Our target is a tail fiber assembly protein from Pseudomonas. The site we care about spreads across several strands and the loops beside them, with a helical stretch nearby, and it mixes hydrophobic side chains with charged ones.

Here is the target's sequence: MKTFARVQDGLVSELILINEDQDITEMFHPSMIWVDASNVEGVCENWLATNDNGVWLFAENVDSAATPEEIYATNRSNQSALQAQASTSMTPLLLSLQLGDATEVETSLAKSWQAYSRALKEVDLNVQNPAWPSPPA

And here is the starting design, a 67-residue minibinder: SRKGPNMTPAERAKTQRQLAYTILYFEMAVAEFEARRGQMSPGKRQRRIKVMKTRADVILELIDELA

This is the structural model for those sequences.
């Protein structure tokens, strides 16, 4: 997984996770500035982002420091959204399994979604940049 | 058809993928905002609204390129 930061107006406007085999330029319009922030410890939105002679520098913005309560609430909300997405993706697979006619591919994918759902429950919601699991392909 | 320069089939396919990904991440941003708006500071809400508006503007630009 790689972490990419979208920079707008000198700030980190959003962060996304993409797979190692994905190319950010194939995914998003070039009017958006995406910077690989995989090695930037603690990076989060509203951090300062500046380009110094072709090198991107990131720094914590004192006005963006999240309280422990805000950190937990953000992480809890994201966990809930990802769990809902996983449930929606599993619904047709669970039907095939219940009817006894699931293919080997469907069974394997259902197991992968279940593992993803369990990993979501184990994420530490009290840290600013939790280790979010990747969804199945 | 597009009013700008003609697109090759490969360029069109890339633009379609970019549109699909931008829509996906826009939907994720909207869902997060609706789930958490009551727990956001006014400044954070404004920044998240700007993210959604930026995504919407890019979606419109991509649609125009595909027309």
């Amino acid at each position: 997984m790689k972490t990419f930061a979208r920079v707008q107006d000198g700030l980190v406007s959003e962060l996304i996770l993409i797979n190692e085999d994905q190319d950010i330029t194939e995914m998003f319009h070039p009017s958006m500035i995406w910077v690989d922030a995989s090695n930037v410890e603690g990076v989060c939105e509203n951090w300062l982002a500046t380009n110094d002679n072709g090198v991107w520098l990131f720094a914590e913005n004192v006005d963006s420091a999240a309280t422990p309560e805000e950190i937990y609430a953000t992480n809890r909300s994201n966990q809930s959204a990802l769990q809902a997405q996983a449930s929606t993706s599993m619904t047709p697979l669970l039907l095939s399994l219940q009817l006894g006619d699931a293919t080997e591919v469907e069974t394997s994918l259902a197991k992968s979604w279940q593992a993803y759902s369990r990993a979501l429950k184990e994420v530490d919601l009290n840290v600013q940049n939790p280790a979010w699991p990747s969804p199945p392909a | 058809s597009r009013k700008g320069p003609n697109m090759t089939p490969a360029e069109r396919a890339k633009t379609q993928r970019q549109l699909a990904y931008t829509i996906l991440y826009f939907e994720m941003a909207v869902a997060e905002f609706e789930a958490r708006r009551g727990q956001m500071s006014p400044g954070k809400r404004q920044r998240r609204i700007k993210v959604m508006k930026t995504r919407a503007d890019v979606i419109l630009e991509l649609i125009d390129e595909l027309a």

All the structures and binding effects that follow come from computation, and none has been measured.

The binder meets the target with two helices. On the first, Lys14 and Arg17 pair with target Glu26, while Gln18, Tyr21 and Tyr25 gather around target Met27 and Phe28. The second runs from target Glu45 and Asn46, across the strands, to target His29. Each mutant is made from the best design so far and compared with it.

We begin with Glu32→Lys + Gln39→His, and predicted binding holds about steady. Both sit on the first helix, where they had little to do with the target. Now the lysine forms a salt bridge with target Glu45 and leans on Thr74, and the histidine meets target Glu69 and Glu70. But binder Arg47 and Lys50 lose some packing, so gains and losses may cancel. We stay with the starting design.

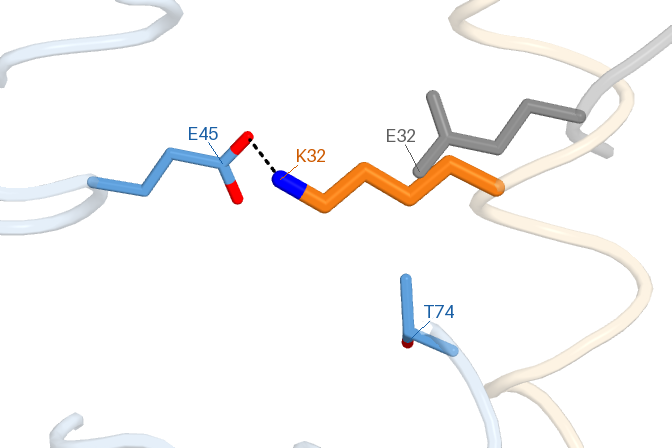
Glu32→Lys beside target Glu45 and Thr74, with the old side chain in gray, the new one in orange and target residues in blue. Only one of the repeated predictions is pictured each time, with dashes for its possible hydrogen bonds; the text follows the consensus of the predictions, so the two can differ.

The binder with Val51→Tyr should bind far less avidly than the starting design. Valine, on the second helix, rests against Ser13 in a target strand. With tyrosine there, no reliable bound arrangement emerges. Perhaps a broad, rigid ring cannot fit this close to the strand.

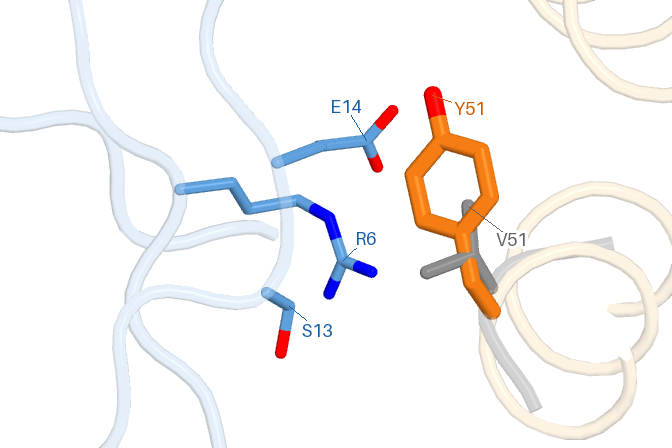
Val51→Tyr laid onto the earlier design's pose, with target Arg6, Ser13 and Glu14.

Next, Tyr25→Asp + Lys44→Asn: modelled binding deteriorates sharply. Tyr25 had covered target Ile16 and Phe28, whereas Lys44, on the second helix, only grazed target Glu45 and Thr74. The mutant cannot be placed with any certainty. The lost ring is the natural suspect, though this pair cannot establish that.

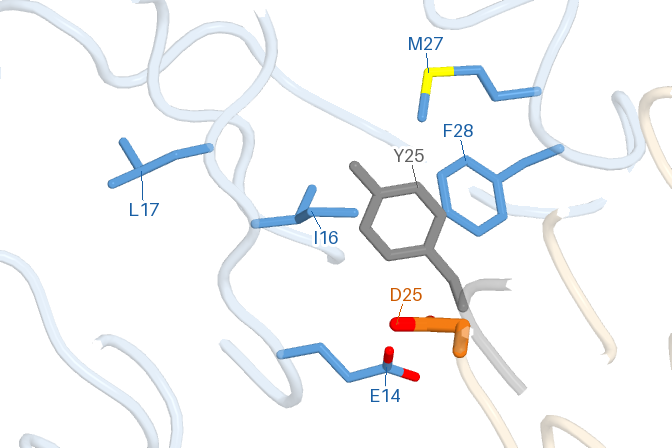
Tyr25→Asp among target Glu14, Ile16, Leu17, Met27 and Phe28.

The Val51→Lys + Glu65→Asp mutant is predicted to bind less strongly. Lysine trades valine's contact with target Ser13 for packing against Glu14 and a salt bridge to Glu45. At the end of the second helix, the shorter aspartate loses the hydrogen bond to target His29. Either mutation could be responsible.

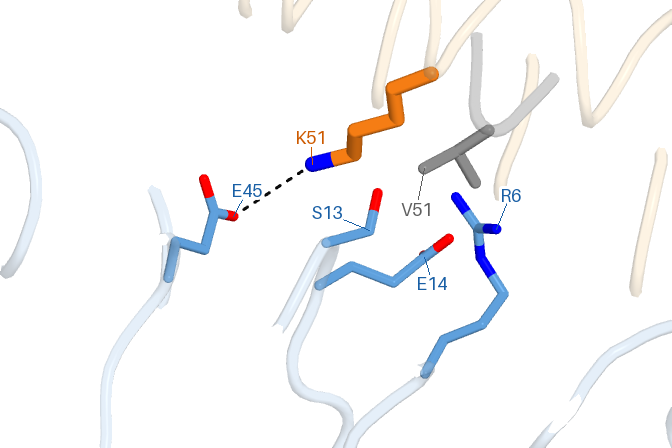
Val51→Lys with target Arg6, Ser13, Glu14 and Glu45.

After Val51→Leu, the computed affinity is lower. Leucine lies against target Glu14 instead of Ser13, and the binder's neighbouring Lys50 comes away from target Gln8. The extra bulk may disturb the local fit while offering these polar residues nothing to bond with.

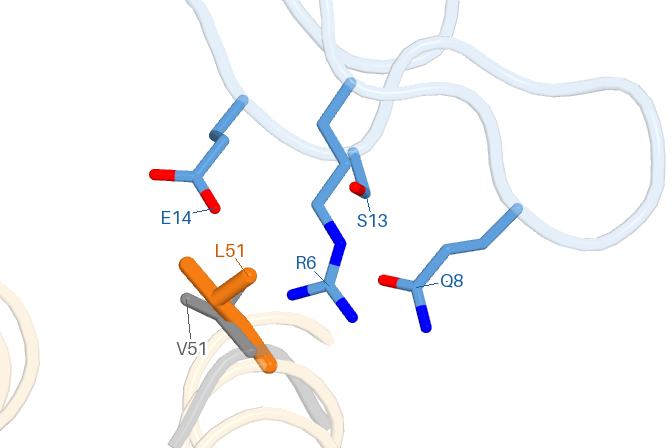
Val51→Leu, with the old binder laid onto the new pose, near target Arg6, Gln8, Ser13 and Glu14.

Carrying Tyr25→Asp alone, the binder is expected to attach far less firmly. Again there is no dependable picture of the complex, so this mutation is enough to do the damage without any change at Lys44. Target Ile16 and Phe28 offer a greasy surface that suits an aromatic ring, and burying a small, charged carboxylate there is probably costly.

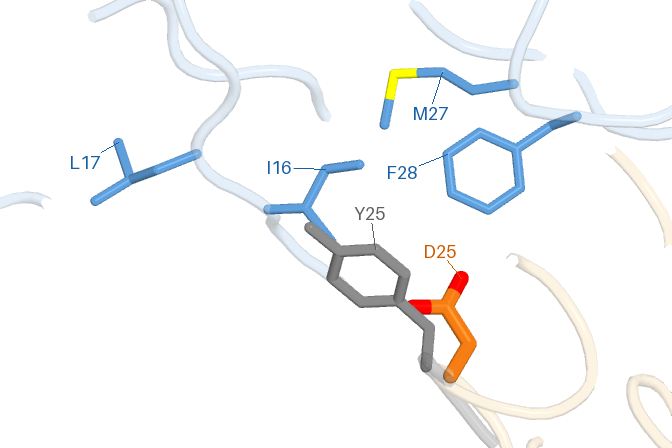
Tyr25→Asp laid onto the earlier design's pose, with target Ile16, Leu17, Met27 and Phe28.

We try Gln18→Thr, and binding drops steeply in the model. From the first helix, glutamine hydrogen-bonds to the backbone of target Thr25 and Phe28. Threonine keeps the packing against target Met27 and Phe28 and even adds His29, but the backbone bonds disappear. That suggests the reach and chemistry of the amide matter more here than simple contact.

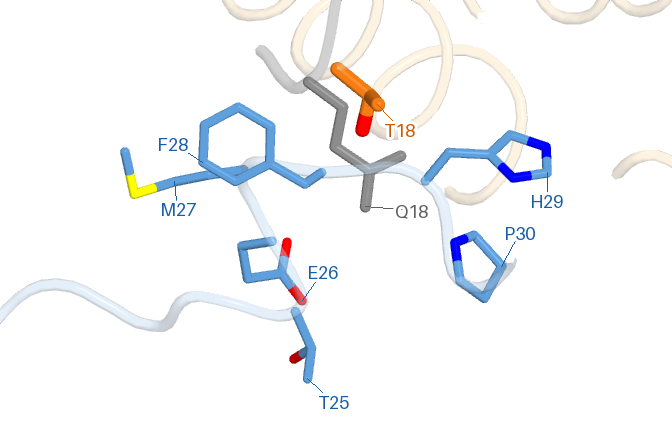
Gln18→Thr alongside the target stretch from Thr25 to Pro30.

With Arg47→Gln, the binder is expected to bind less avidly. This second-helix arginine lies against target Asn46, and glutamine hydrogen-bonds to that same residue instead. It looks like a fair exchange, so the contacts don't explain the loss.

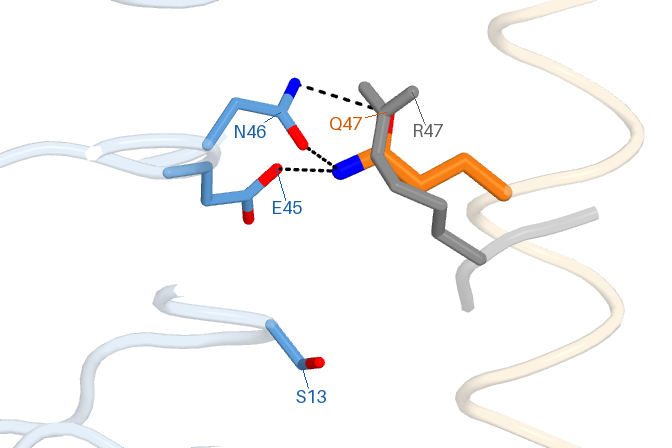
Arg47→Gln near target Ser13, Glu45 and Asn46.

Now Arg17→Lys + Glu65→Val: predicted binding deteriorates. Lysine keeps the positive charge, yet the salt bridge to target Glu26 is lost, perhaps for want of arginine's reach. Valine cannot supply glutamate's hydrogen bond to target His29, and binder Val58 slips off that histidine too. With losses on both helices, we can't divide the blame.

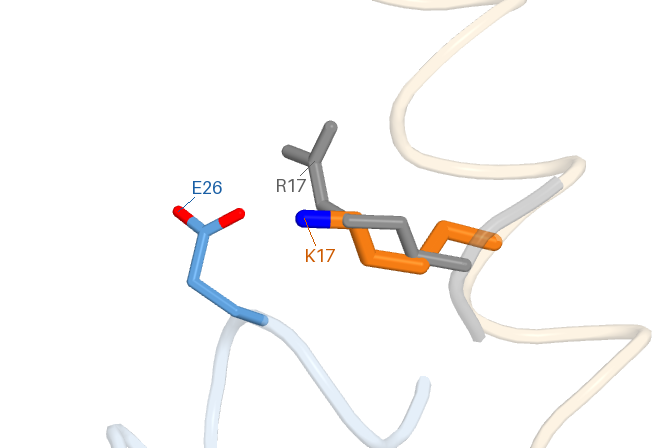
Arg17→Lys and target Glu26.

The Arg55→Gln mutant is predicted to bind more strongly. Arginine, midway along the second helix, made a salt bridge with target Glu14, but it also sat close to the positive charge of target Arg6. Neutral glutamine holds Glu14 through a hydrogen bond and presumably relieves that repulsion. Elsewhere, binder Tyr21 gains a hydrogen bond to target Gln22, and binder Lys44 a salt bridge to target Glu70. This becomes the best design so far, and Gln55 goes forward.

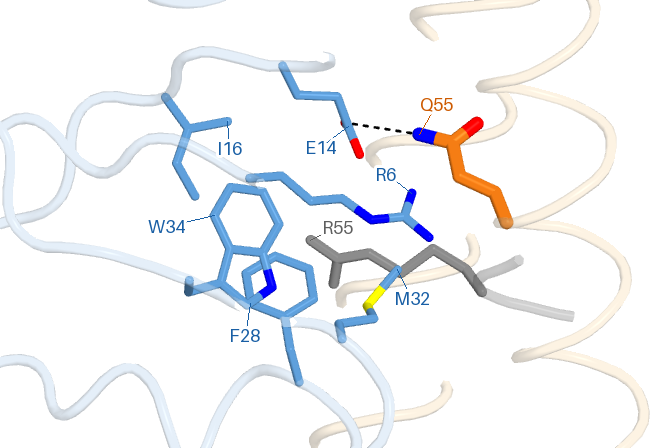
Arg55→Gln with target Arg6, Glu14, Ile16, Phe28, Met32 and Trp34.

After Glu32→Arg on that new background, the modelled affinity is about the same. Glutamate only brushed target Ala73 and Ser77, while arginine pairs with target Glu45 and rests on Thr74. As with the earlier lysine mutant, other contacts give way, including binder Tyr21's bond to target Gln22, which may offset the gain. We keep Glu32.

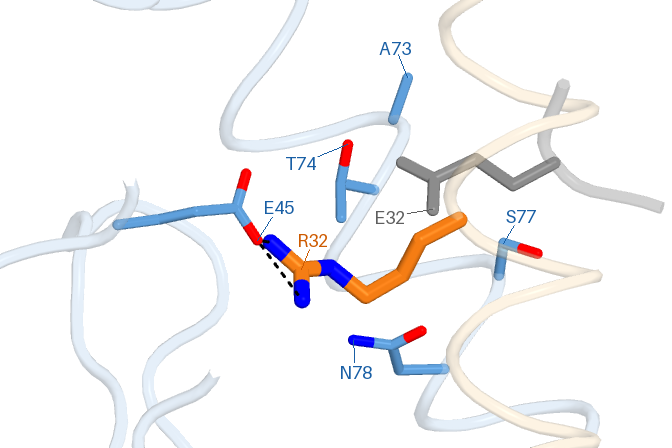
Glu32→Arg with target Glu45, Ala73, Thr74, Ser77 and Asn78.

Carrying Lys50→Val + Val51→Arg, the binder is predicted to attach more firmly. Position 50 gives up its salt bridge to target Asp9, and the valine only skims target Gln8. Arg51, meanwhile, hydrogen-bonds to the backbone of target Ser13, lies along Glu14 and forms a salt bridge with Glu45. A flexible stem ending in a charged group rich in hydrogen-bond donors may suit this spot, and the earlier lysine lacked that backbone bond. Still, neither mutation is tested alone. Both join Gln55 in the best design so far.

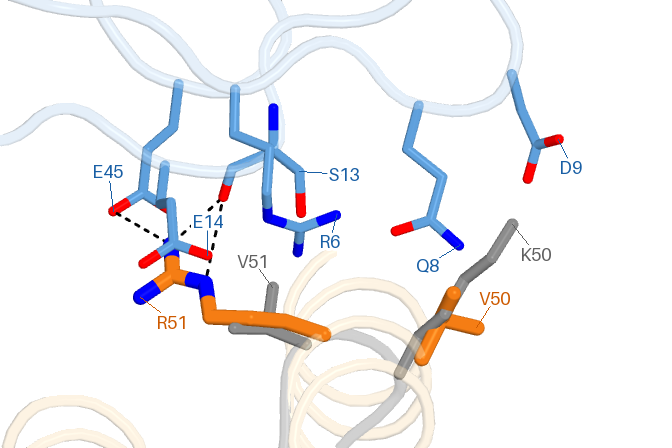
Lys50→Val + Val51→Arg with target Arg6, Gln8, Asp9, Ser13, Glu14 and Glu45.

We try Arg47→Asn + Arg48→Tyr, and computed binding drops. Asparagine keeps a hydrogen bond to target Asn46 and adds others to the backbone of target Val12 and Ser13. Next door, tyrosine gives up Arg48's salt bridge to target Glu45. The new bonds may not make up for removing positive charge near that acid, although the two mutations aren't separated.

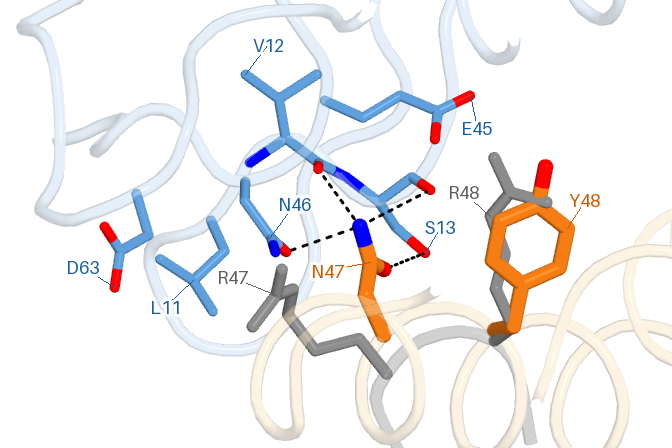
Arg47→Asn + Arg48→Tyr with target Leu11, Val12, Ser13, Glu45, Asn46 and Asp63.

The binder with Arg36→Ile + Arg47→Leu should, by prediction, bind less avidly than the best design so far. On the first helix, isoleucine touches target Glu70 and Ala73 just as arginine did. Leucine spreads over target Leu11, Ser13, Glu45 and Asn46 but cannot hydrogen-bond to the asparagine. Binder Thr54 also loses target Gln8, and binder Glu32 comes near the like-charged target Glu45. Any of these polar changes might outweigh the added packing.

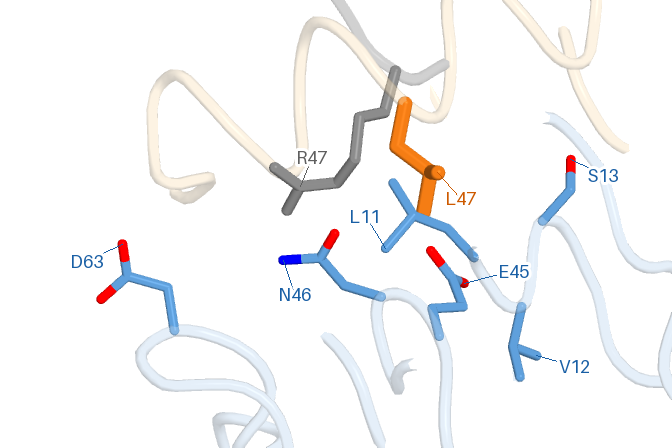
Arg47→Leu among target Leu11, Val12, Ser13, Glu45, Asn46 and Asp63.

Then Leu62→Asp: binding deteriorates greatly in the model. Leucine, late in the second helix, presses against target His29, and aspartate hardly reaches it. You might imagine an acid pairing well with histidine, but this position appears to need a nonpolar surface for the ring to lie against.

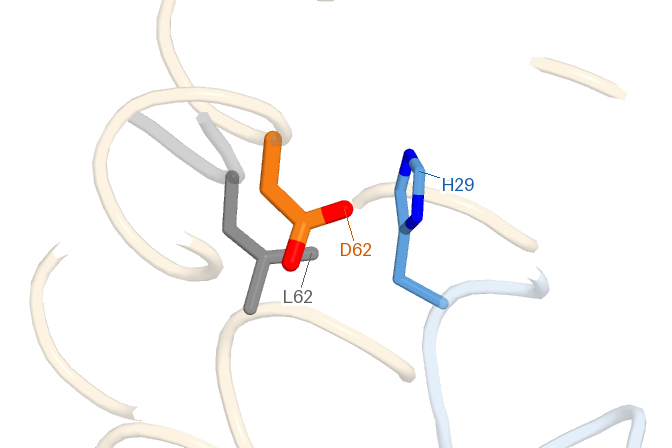
Leu62→Asp and target His29.

The Lys14→Tyr + Tyr21→Lys mutant is expected to bind much less strongly. The swap removes the lysine that paired with target Glu26, along with the tyrosine that bonded to target Gln22 and covered Met27 and Phe28. No trustworthy complex results. Plausibly each side chain now faces chemistry that suits the other, but we can't say which matters more.

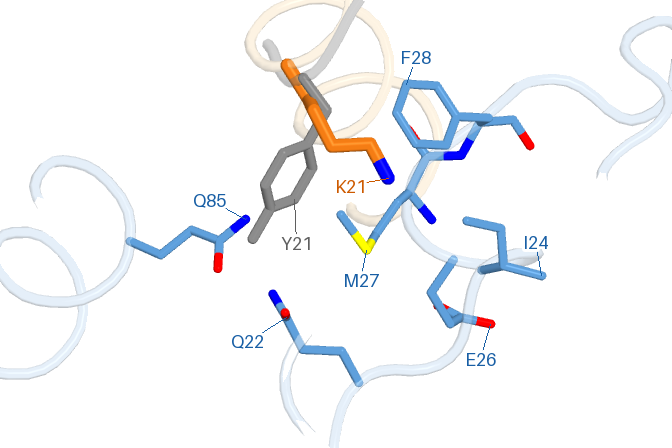
Tyr21→Lys laid onto the earlier design's pose, with target Gln22, Ile24, Glu26, Met27, Phe28 and Gln85.

After Arg47→Lys + Val50→Ile, the predicted affinity is lower. Lysine leaves target Asn46 for Leu11, while isoleucine, like valine, makes only glancing contact around target Gln8. Contacts along the first helix shift as well. This hints that positive charge alone can't replace Arg47, though the isoleucine may contribute.

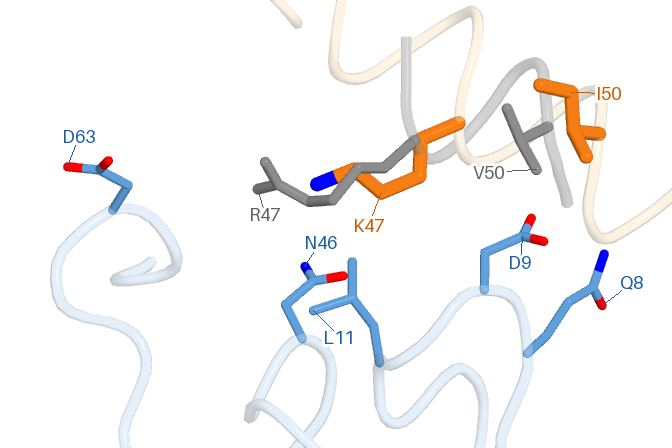
Arg47→Lys + Val50→Ile with target Gln8, Asp9, Leu11, Asn46 and Asp63.

Carrying Gln16→Glu, the binder is expected to attach about as firmly as before. Neither side chain at this first-helix position makes lasting contact with the target, which probably explains why the new charge is tolerated. The mutation isn't carried forward.

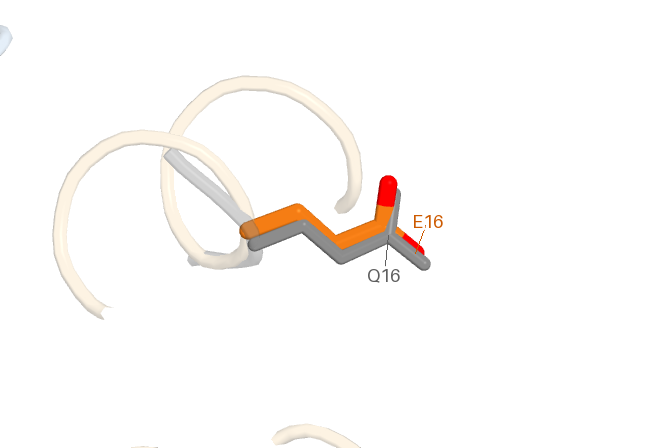
Gln16→Glu, with no target residue close enough to be drawn.

We try Glu32→Val, and modelled binding drops. Valine settles against target Ser77 and Asn78, where glutamate had only light contact with that helix. Further along the binder, though, Tyr21 loses target Gln22, Leu24 loses target Ala84, and Tyr25 loses target Ala81. Long, charged side chains are tolerated here, so perhaps this short, branched one changes how the first helix sits.

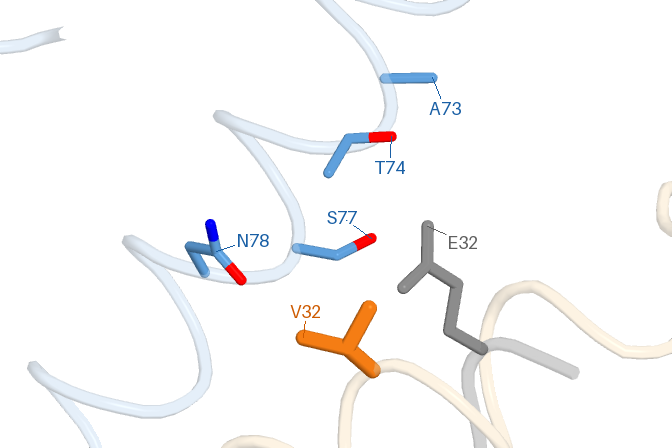
Glu32→Val with target Ala73, Thr74, Ser77 and Asn78.

The best design overall therefore carries Lys50→Val + Val51→Arg + Arg55→Gln. It is predicted to bind far better than the starting design, and its interface is modelled with confidence.

Here is its sequence: SRKGPNMTPAERAKTQRQLAYTILYFEMAVAEFEARRGQMSPGKRQRRIVRMKTQADVILELIDELA

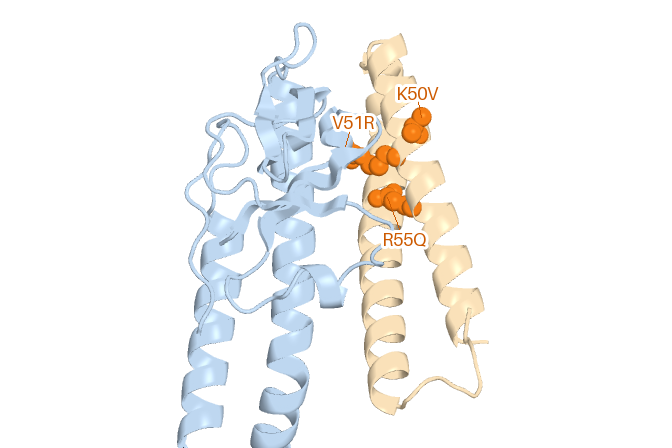
The whole final complex, with the target in pale blue, the binder in pale orange and the side chains that differ from the start as orange spheres.

So what does this target want from a binder? On the first helix, the predictions favor glutamine at 18 to bond with the target's loop backbone, and tyrosine at 25 to cover target Ile16 and Phe28. Paired mutations also support, less directly, keeping Tyr21 over target Met27, and Lys14 and Arg17 beside target Glu26.

On the second helix, they favor hydrophobic Leu62 against target His29, probably helped by Glu65, and a neutral hydrogen-bonding side chain at 55, near target Arg6 and Glu14. They favor arginine at 47 against target Asn46 and, on the evidence of pairs, arginines at 48 and 51 around target Glu45, with valine at 50. Binder position 16 tolerates an acid, and 32 accepts either charge.

What the predictions disfavor is aspartate in place of Tyr25 or Leu62, a short side chain at 18, tyrosine or leucine at 51, valine at 32, and positive charge next to target Arg6. They also give little reason to chase an extra salt bridge or patch of packing when it costs contacts the binder already has.